# A minibinder against a glutamine N5-methyltransferase

The binder covers an exposed strand and its neighbouring loops on the glutamine N5-methyltransferase of *Bifidobacterium pseudolongum*. A strand of the 65-residue binder pairs with the target's, and the binder's first helix lies alongside.

Target: MKRSSEIVVLKIRDEVPLDHPEEDANSPGRMRTVIGWGPELAEFERVSPHWAHEEVWHRSNGWRVLDPGRAVSCELALVVDPEERVRCVAKVMGVMKRDLDERVSVIGPVEDDKYLPWYGKKVRLNRSKNSVTYIDAKDVIPPDKLDPGADSISVPKAA

Starting binder: MDRVVEFLERLIEFFKKEFGPKSRSVRILELILKLYLRNPLSVEEVREILASSDFNGYQFRLSRE

Modelled complex:
């Protein structure tokens, strides 16, 4: 069975502390205490990009309402901020579903070498209000073909 | 590192923290990893075992590749 042509997109909101810390399935022993994107993390992205990308992933990879079969078929996950800008790219190795509430964590490493040209760029999403959505990889420009001056990773729409 | 090995090691680490190093889930996951490394289990067999088993209220799916 082959991988889907879709990319799973995880939307994050403005930064907010969690009332109860939760385990990050990608980093056991490192509790998630904050979710979302904010000015301090944006400042860290400028100073120490890799650490900021890992922190975004730590905040965002779970525990989410999503279809595990659809997500696990994707090669990549994107995390996007409220301006629809790419804040993390991760490879999808698998998913973990928690029976208690049916919520899912996406398991895999941050990818910020090959896909670094995508970071900070806009991506065109569908009109879904859900915090998890999907885009087709054919609608995204590969990182090695993206013009360095581009503000978007999305393939221009046909007229 | 082999992606199946990396995935299983992440699961093992999670379950050691959550349920302890001598828990049933850790023992089973470590056995799966051992069998995979010694090459009696294929990737597809690992995927099937993980998808069809319950690990202390968690379920796993391993991606292709």

All structures and changes in binding described here are computed, not measured. Each step makes substitutions in the template, the best design so far, and is compared with it.

## Step 1

With arginine 3 to lysine and arginine 61 to alanine, the complex is likely looser, so the template stays. On the binder's strand, Arg61 rests against target Pro68, Val72 and Val95, while helical Arg3 only grazes target Met93. The variant cannot be placed reliably. Alanine may be too short to cover that nonpolar patch, although neither substitution is tested alone.

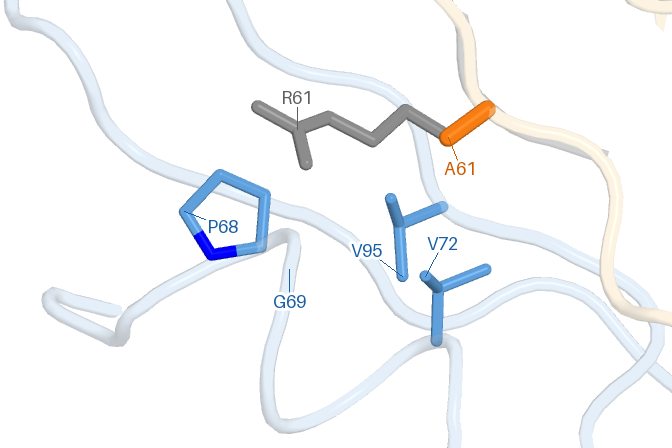
Arginine 61 to alanine near target Pro68, Val72 and Val95, with the old side chain gray, the new one orange and target residues blue. Only one of the repeated predictions is pictured each time, with dashes for its possible hydrogen bonds; the text follows the consensus of the predictions, so the two can differ.

## Step 2

Following phenylalanine 14 to valine, the binder is predicted to bind more weakly, and the substitution is dropped. Phe14 reaches from the binder's helix to target Ala25, Trp63 and Met96. No dependable pose emerges, but valine is probably too small to span them.

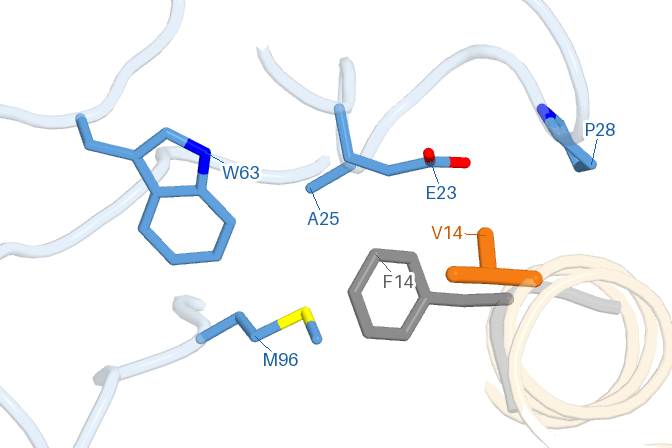
Phenylalanine 14 to valine near target Ala25, Trp63 and Met96.

## Step 3

Tyrosine 58 to tryptophan with arginine 64 to leucine is a predicted regression and is not kept. The binder's strand residue Tyr58 lies against target Trp63, Met96 and Arg98, and its loop residue Arg64 hydrogen-bonds to the target's N-terminus. The variant's placement is uncertain, so extra bulk and lost hydrogen bonding are only possible causes.

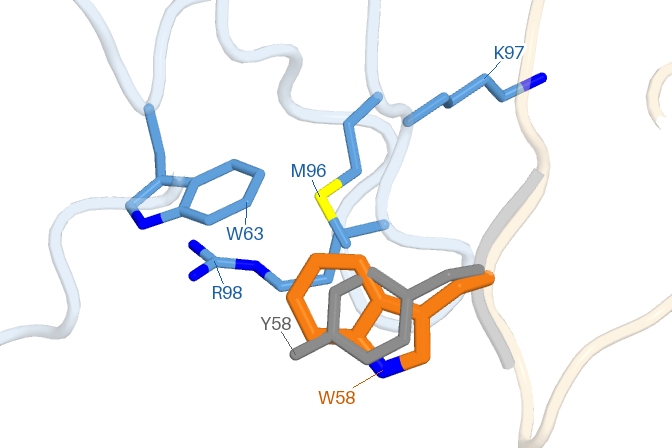
Tyrosine 58 to tryptophan near target Trp63, Met96 and Arg98.

## Step 4

Checked in silico, lysine 17 to histidine with glutamate 65 to glutamine looks like an upgrade and becomes the template. On the binder's helix, His17 keeps lysine's contacts with target Pro28 and Gly29 and adds a hydrogen bond to target Glu23, a plausible source of the gain. The binder's last residue only brushes target Arg3 in either form.

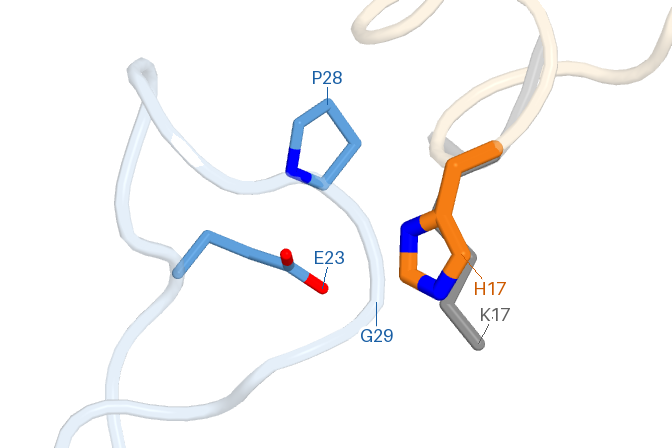
Lysine 17 to histidine near target Glu23, Pro28 and Gly29.

## Step 5

With phenylalanine 7 to tyrosine, phenylalanine 60 to glycine and arginine 64 to alanine, the complex is likely far looser, and the template stands. Binder Phe7 covers target Met93, Gly94 and Ile107, binder Phe60 meets target Met96, and binder Arg64 touches the target's N-terminus. The variant has no trustworthy pose. A buried hydroxyl or a flexible glycine in the strand could each be costly.

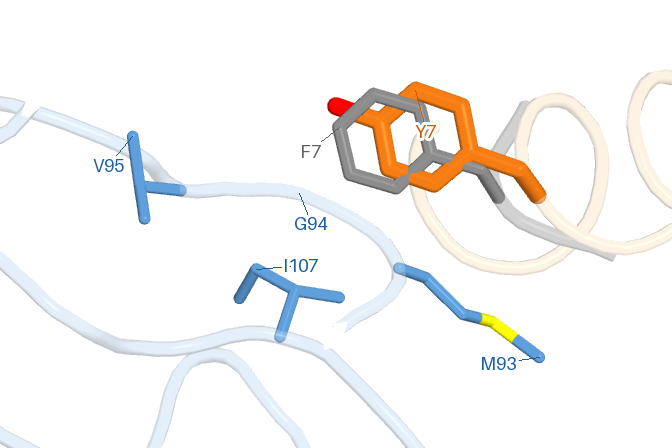
Phenylalanine 7 to tyrosine, overlaid on the template's pose, near target Met93, Gly94 and Ile107.

## Step 6

Following glutamate 18 to arginine, leucine 62 to methionine and serine 63 to lysine, binding is predicted to strengthen, and all three carry forward. Binder Arg18 contacts target Glu23, replacing a like charge. In the binder's loop, Lys63 keeps serine's backbone pairing with target Met93, gains a salt bridge to target Glu75, and hydrogen-bonds to the target backbone from Val72 to Cys74. Binder position 62 stays marginal. Better charge matching may explain the gain.

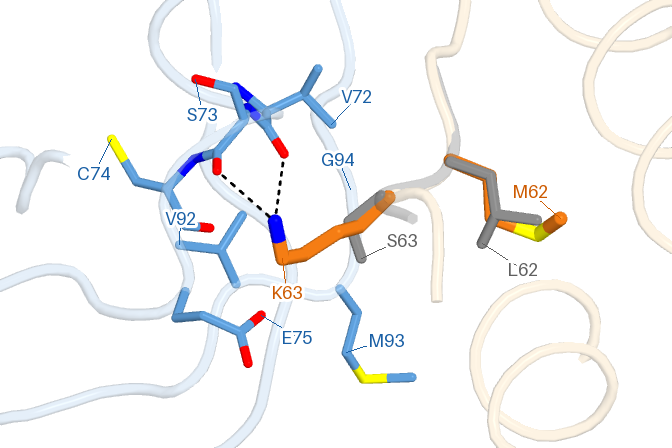
Serine 63 to lysine and leucine 62 to methionine near target Val72, Glu75 and Met93.

## Step 7

Arginine 3 to glutamine with arginine 61 to tyrosine is a predicted improvement and becomes the template. Binder Tyr61 retains the contacts with target Pro68, Val72 and Val95, a nonpolar patch that may prefer a ring. Binder Gln3 removes a positive charge near target Lys91, which could also help.

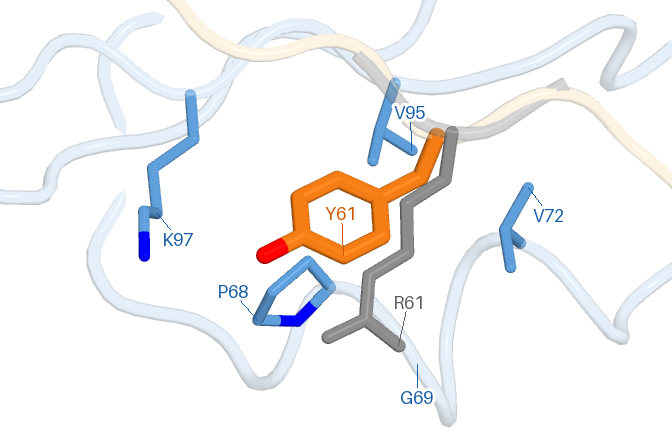
Arginine 61 to tyrosine near target Pro68, Val72 and Val95.

## Step 8

Checked in silico, glutamine 3 to phenylalanine looks like an upgrade and is kept. Glutamine hardly reaches target Lys91, whereas the ring settles against target Met93. The benefit probably comes from extending the helix's hydrophobic face over that methionine.

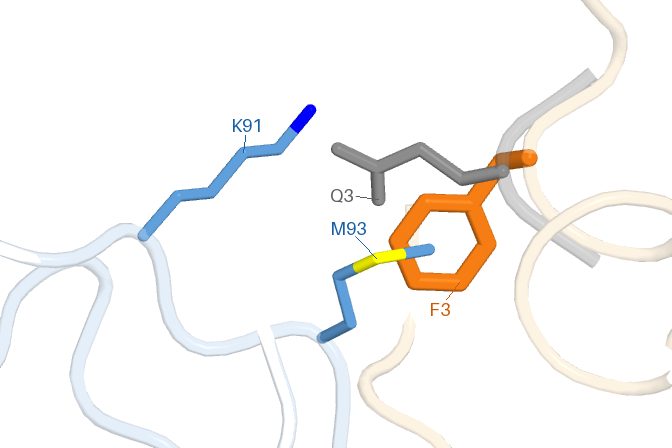
Glutamine 3 to phenylalanine near target Lys91 and Met93.

## Step 9

With phenylalanine 60 to tryptophan and lysine 63 to glutamate, the complex is likely much looser, so neither is kept. The new contacts cannot be established. Glutamate may repel target Glu75, lysine's salt-bridge partner, and tryptophan may fit poorly where phenylalanine meets target Met96.

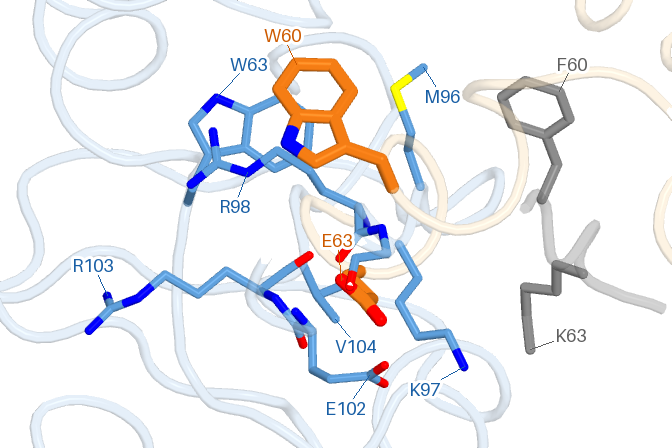
Lysine 63 to glutamate and phenylalanine 60 to tryptophan, overlaid on the template's pose, with target Trp63, Met96 and Arg98.

## Step 10

Following glutamine 59 to arginine and lysine 63 to arginine, the binder is expected to bind more strongly and becomes the template. Its Arg59 preserves the strand pairing with target Lys97 and adds a salt bridge to target Asp99, which may help. Its Arg63 loses the bridge to target Glu75 and nears the target's like-charged Arg3, but hydrogen-bonds to the backbone of target Val92. The two contributions cannot be separated.

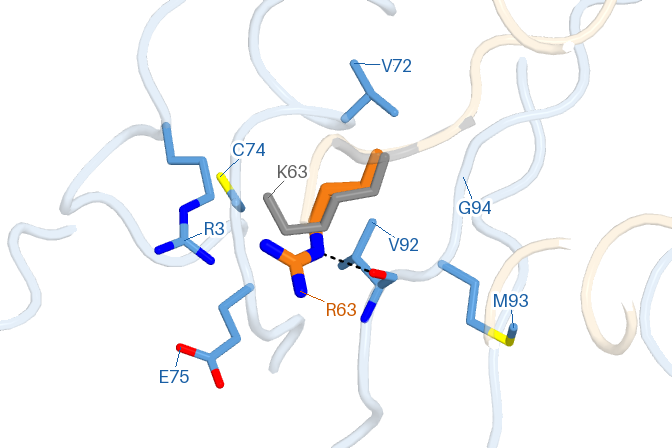
Lysine 63 to arginine near target Arg3, Glu75 and Val92.

## Step 11

Phenylalanine 7 to histidine with arginine 59 to proline is a large predicted regression and is discarded. Binder His7 hydrogen-bonds to the backbone of target Met93 but leaves Gly94 and Ile107. Binder Pro59 touches target Asp99 without a salt bridge, and the binder shifts. Both lost hydrophobic cover and proline's poor fit to strands may contribute.

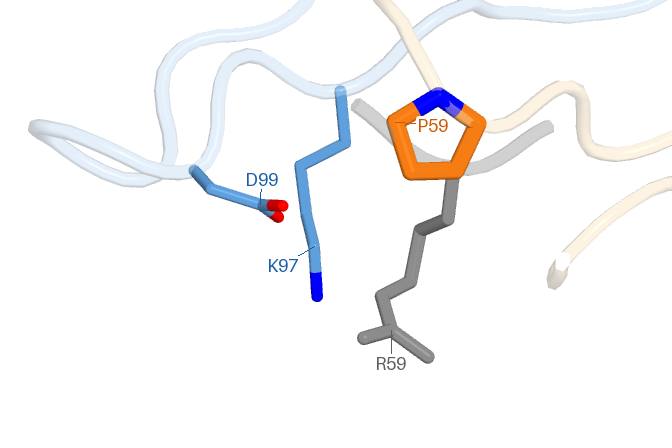
Arginine 59 to proline near target Lys97 and Asp99.

## Step 12

Checked in silico, phenylalanine 14 to tyrosine with phenylalanine 15 to methionine looks like an upgrade and carries forward. Binder Tyr14 stays on target Glu23, Ala25 and Met96 and trades Asp24 for Pro28. Its hydroxyl may suit this partly polar loop. Binder position 15 goes from grazing target Met96 to no lasting contact, so any effect there is probably indirect.

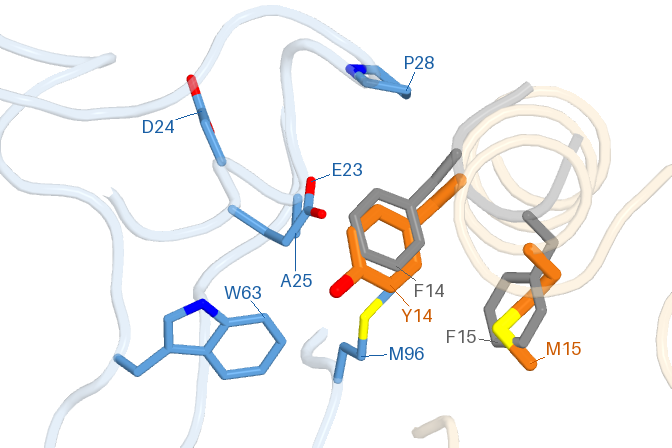
Phenylalanine 14 to tyrosine and phenylalanine 15 to methionine near target Glu23, Pro28 and Met96.

## Step 13

With phenylalanine 7 to glutamine and arginine 18 to lysine, the complex is likely far looser, and the template stays. Binder Gln7 keeps target Met93 but loses Gly94 and Ile107, while binder Lys18 scarcely reaches target Glu23. This again suggests that position 7 needs a nonpolar ring, though it never changes alone.

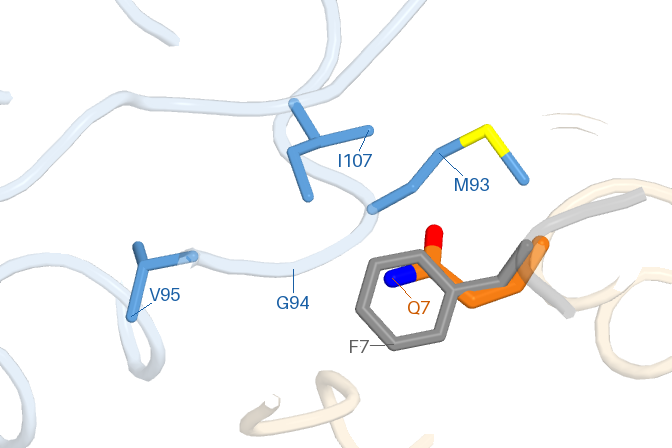
Phenylalanine 7 to glutamine near target Met93, Gly94 and Ile107.

## Step 14

Following phenylalanine 3 to glutamine and tyrosine 58 to lysine, predicted binding is much weaker, and both are dropped. Binder Gln3 gives up target Met93, reversing step 8. Binder Lys58 keeps tyrosine's neighbours but brings a positive charge beside target Arg98, possibly adding to the loss. The pose shifts, and binder Phe7 leaves target Gly94 and Ile107.

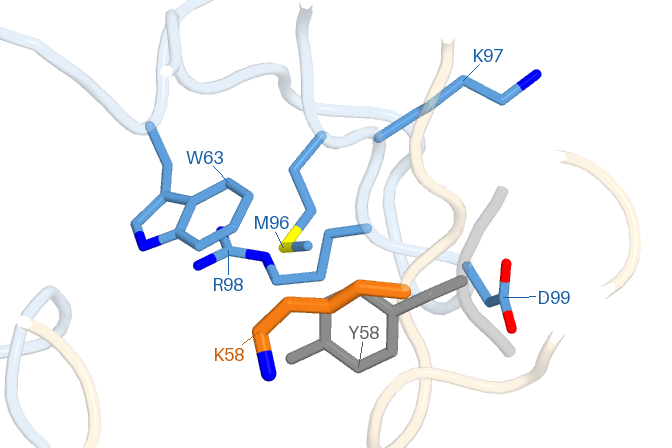
Tyrosine 58 to lysine near target Trp63, Met96 and Arg98.

## Step 15

Arginine 10 to asparagine with glutamate 13 to proline is a large predicted regression and is not adopted. Binder Arg10 stretches across target Met93, Ile107 and Gly108, a surface that asparagine barely reaches. Binder position 13 has little contact to lose, but proline may distort the helix, consistent with binder Tyr14 and Arg18 losing target Glu23.

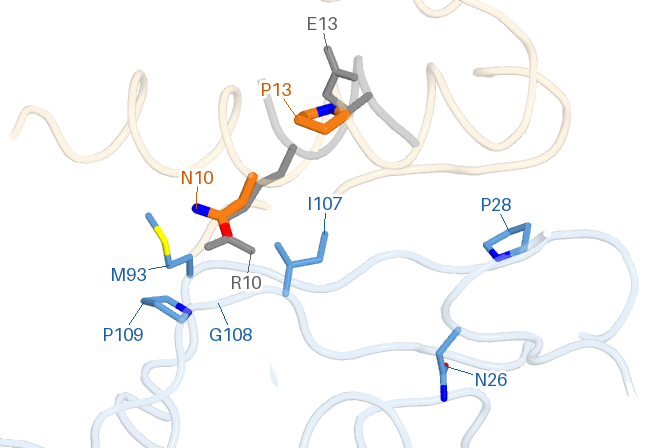
Arginine 10 to asparagine and glutamate 13 to proline near target Pro28, Met93 and Ile107.

## Step 16

Checked in silico, arginine 63 to tryptophan looks like a downgrade, and the template stands. Like arginine, tryptophan contacts target Val72 and Glu75 and keeps the backbone pairing with Met93, but its other hydrogen bond moves from target Val92 to Cys74. Losing the positive charge beside target Glu75 is a plausible cause.

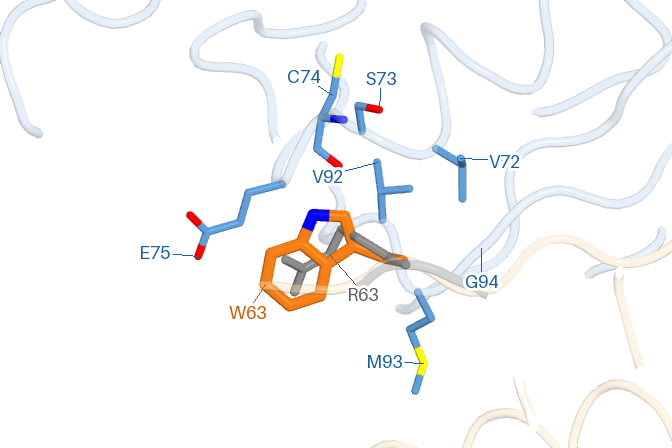
Arginine 63 to tryptophan near target Val72, Cys74 and Glu75.

## What the predictions favor

The best design comes from step 12. It is predicted to bind far better than the starting binder, through a confidently modelled interface.

Final binder: MDFVVEFLERLIEYMKHRFGPKSRSVRILELILKLYLRNPLSVEEVREILASSDFNGYRFYMRRQ

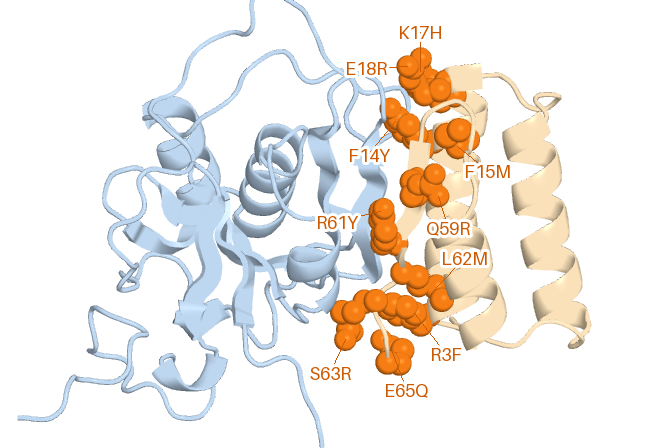
The final complex, with the target pale blue, the binder pale orange and side chains that differ from the start as orange spheres.

The predictions favor a binder whose backbone at positions 57, 59, 61 and 63 pairs with target Asp99, Lys97, Val95 and Met93, respectively. Along this stretch they favor aromatic side chains, with binder Tyr58 and Phe60 on target Met96 and binder Tyr61 on target Pro68, Val72 and Val95. On the binder's helix, Phe3, Phe7 and the long Arg10 cover the surface around target Met93, while Tyr14 links target Met96 to the neighbouring loop.

At the acidic margins, the favored binders place His17 and Arg18 by target Glu23, arginine or lysine at 63 by target Glu75, and Arg59 near target Asp99, although that last salt bridge is absent from the final model.

Most substitutions come in groups, so individual preferences remain inferences. The predictions argue against small side chains at binder positions 10, 14, 60 and 61, polar groups at 7, lysine at 58, glutamate at 63, tryptophan at 58, 60 or 63, and proline in the contacting helix or strand.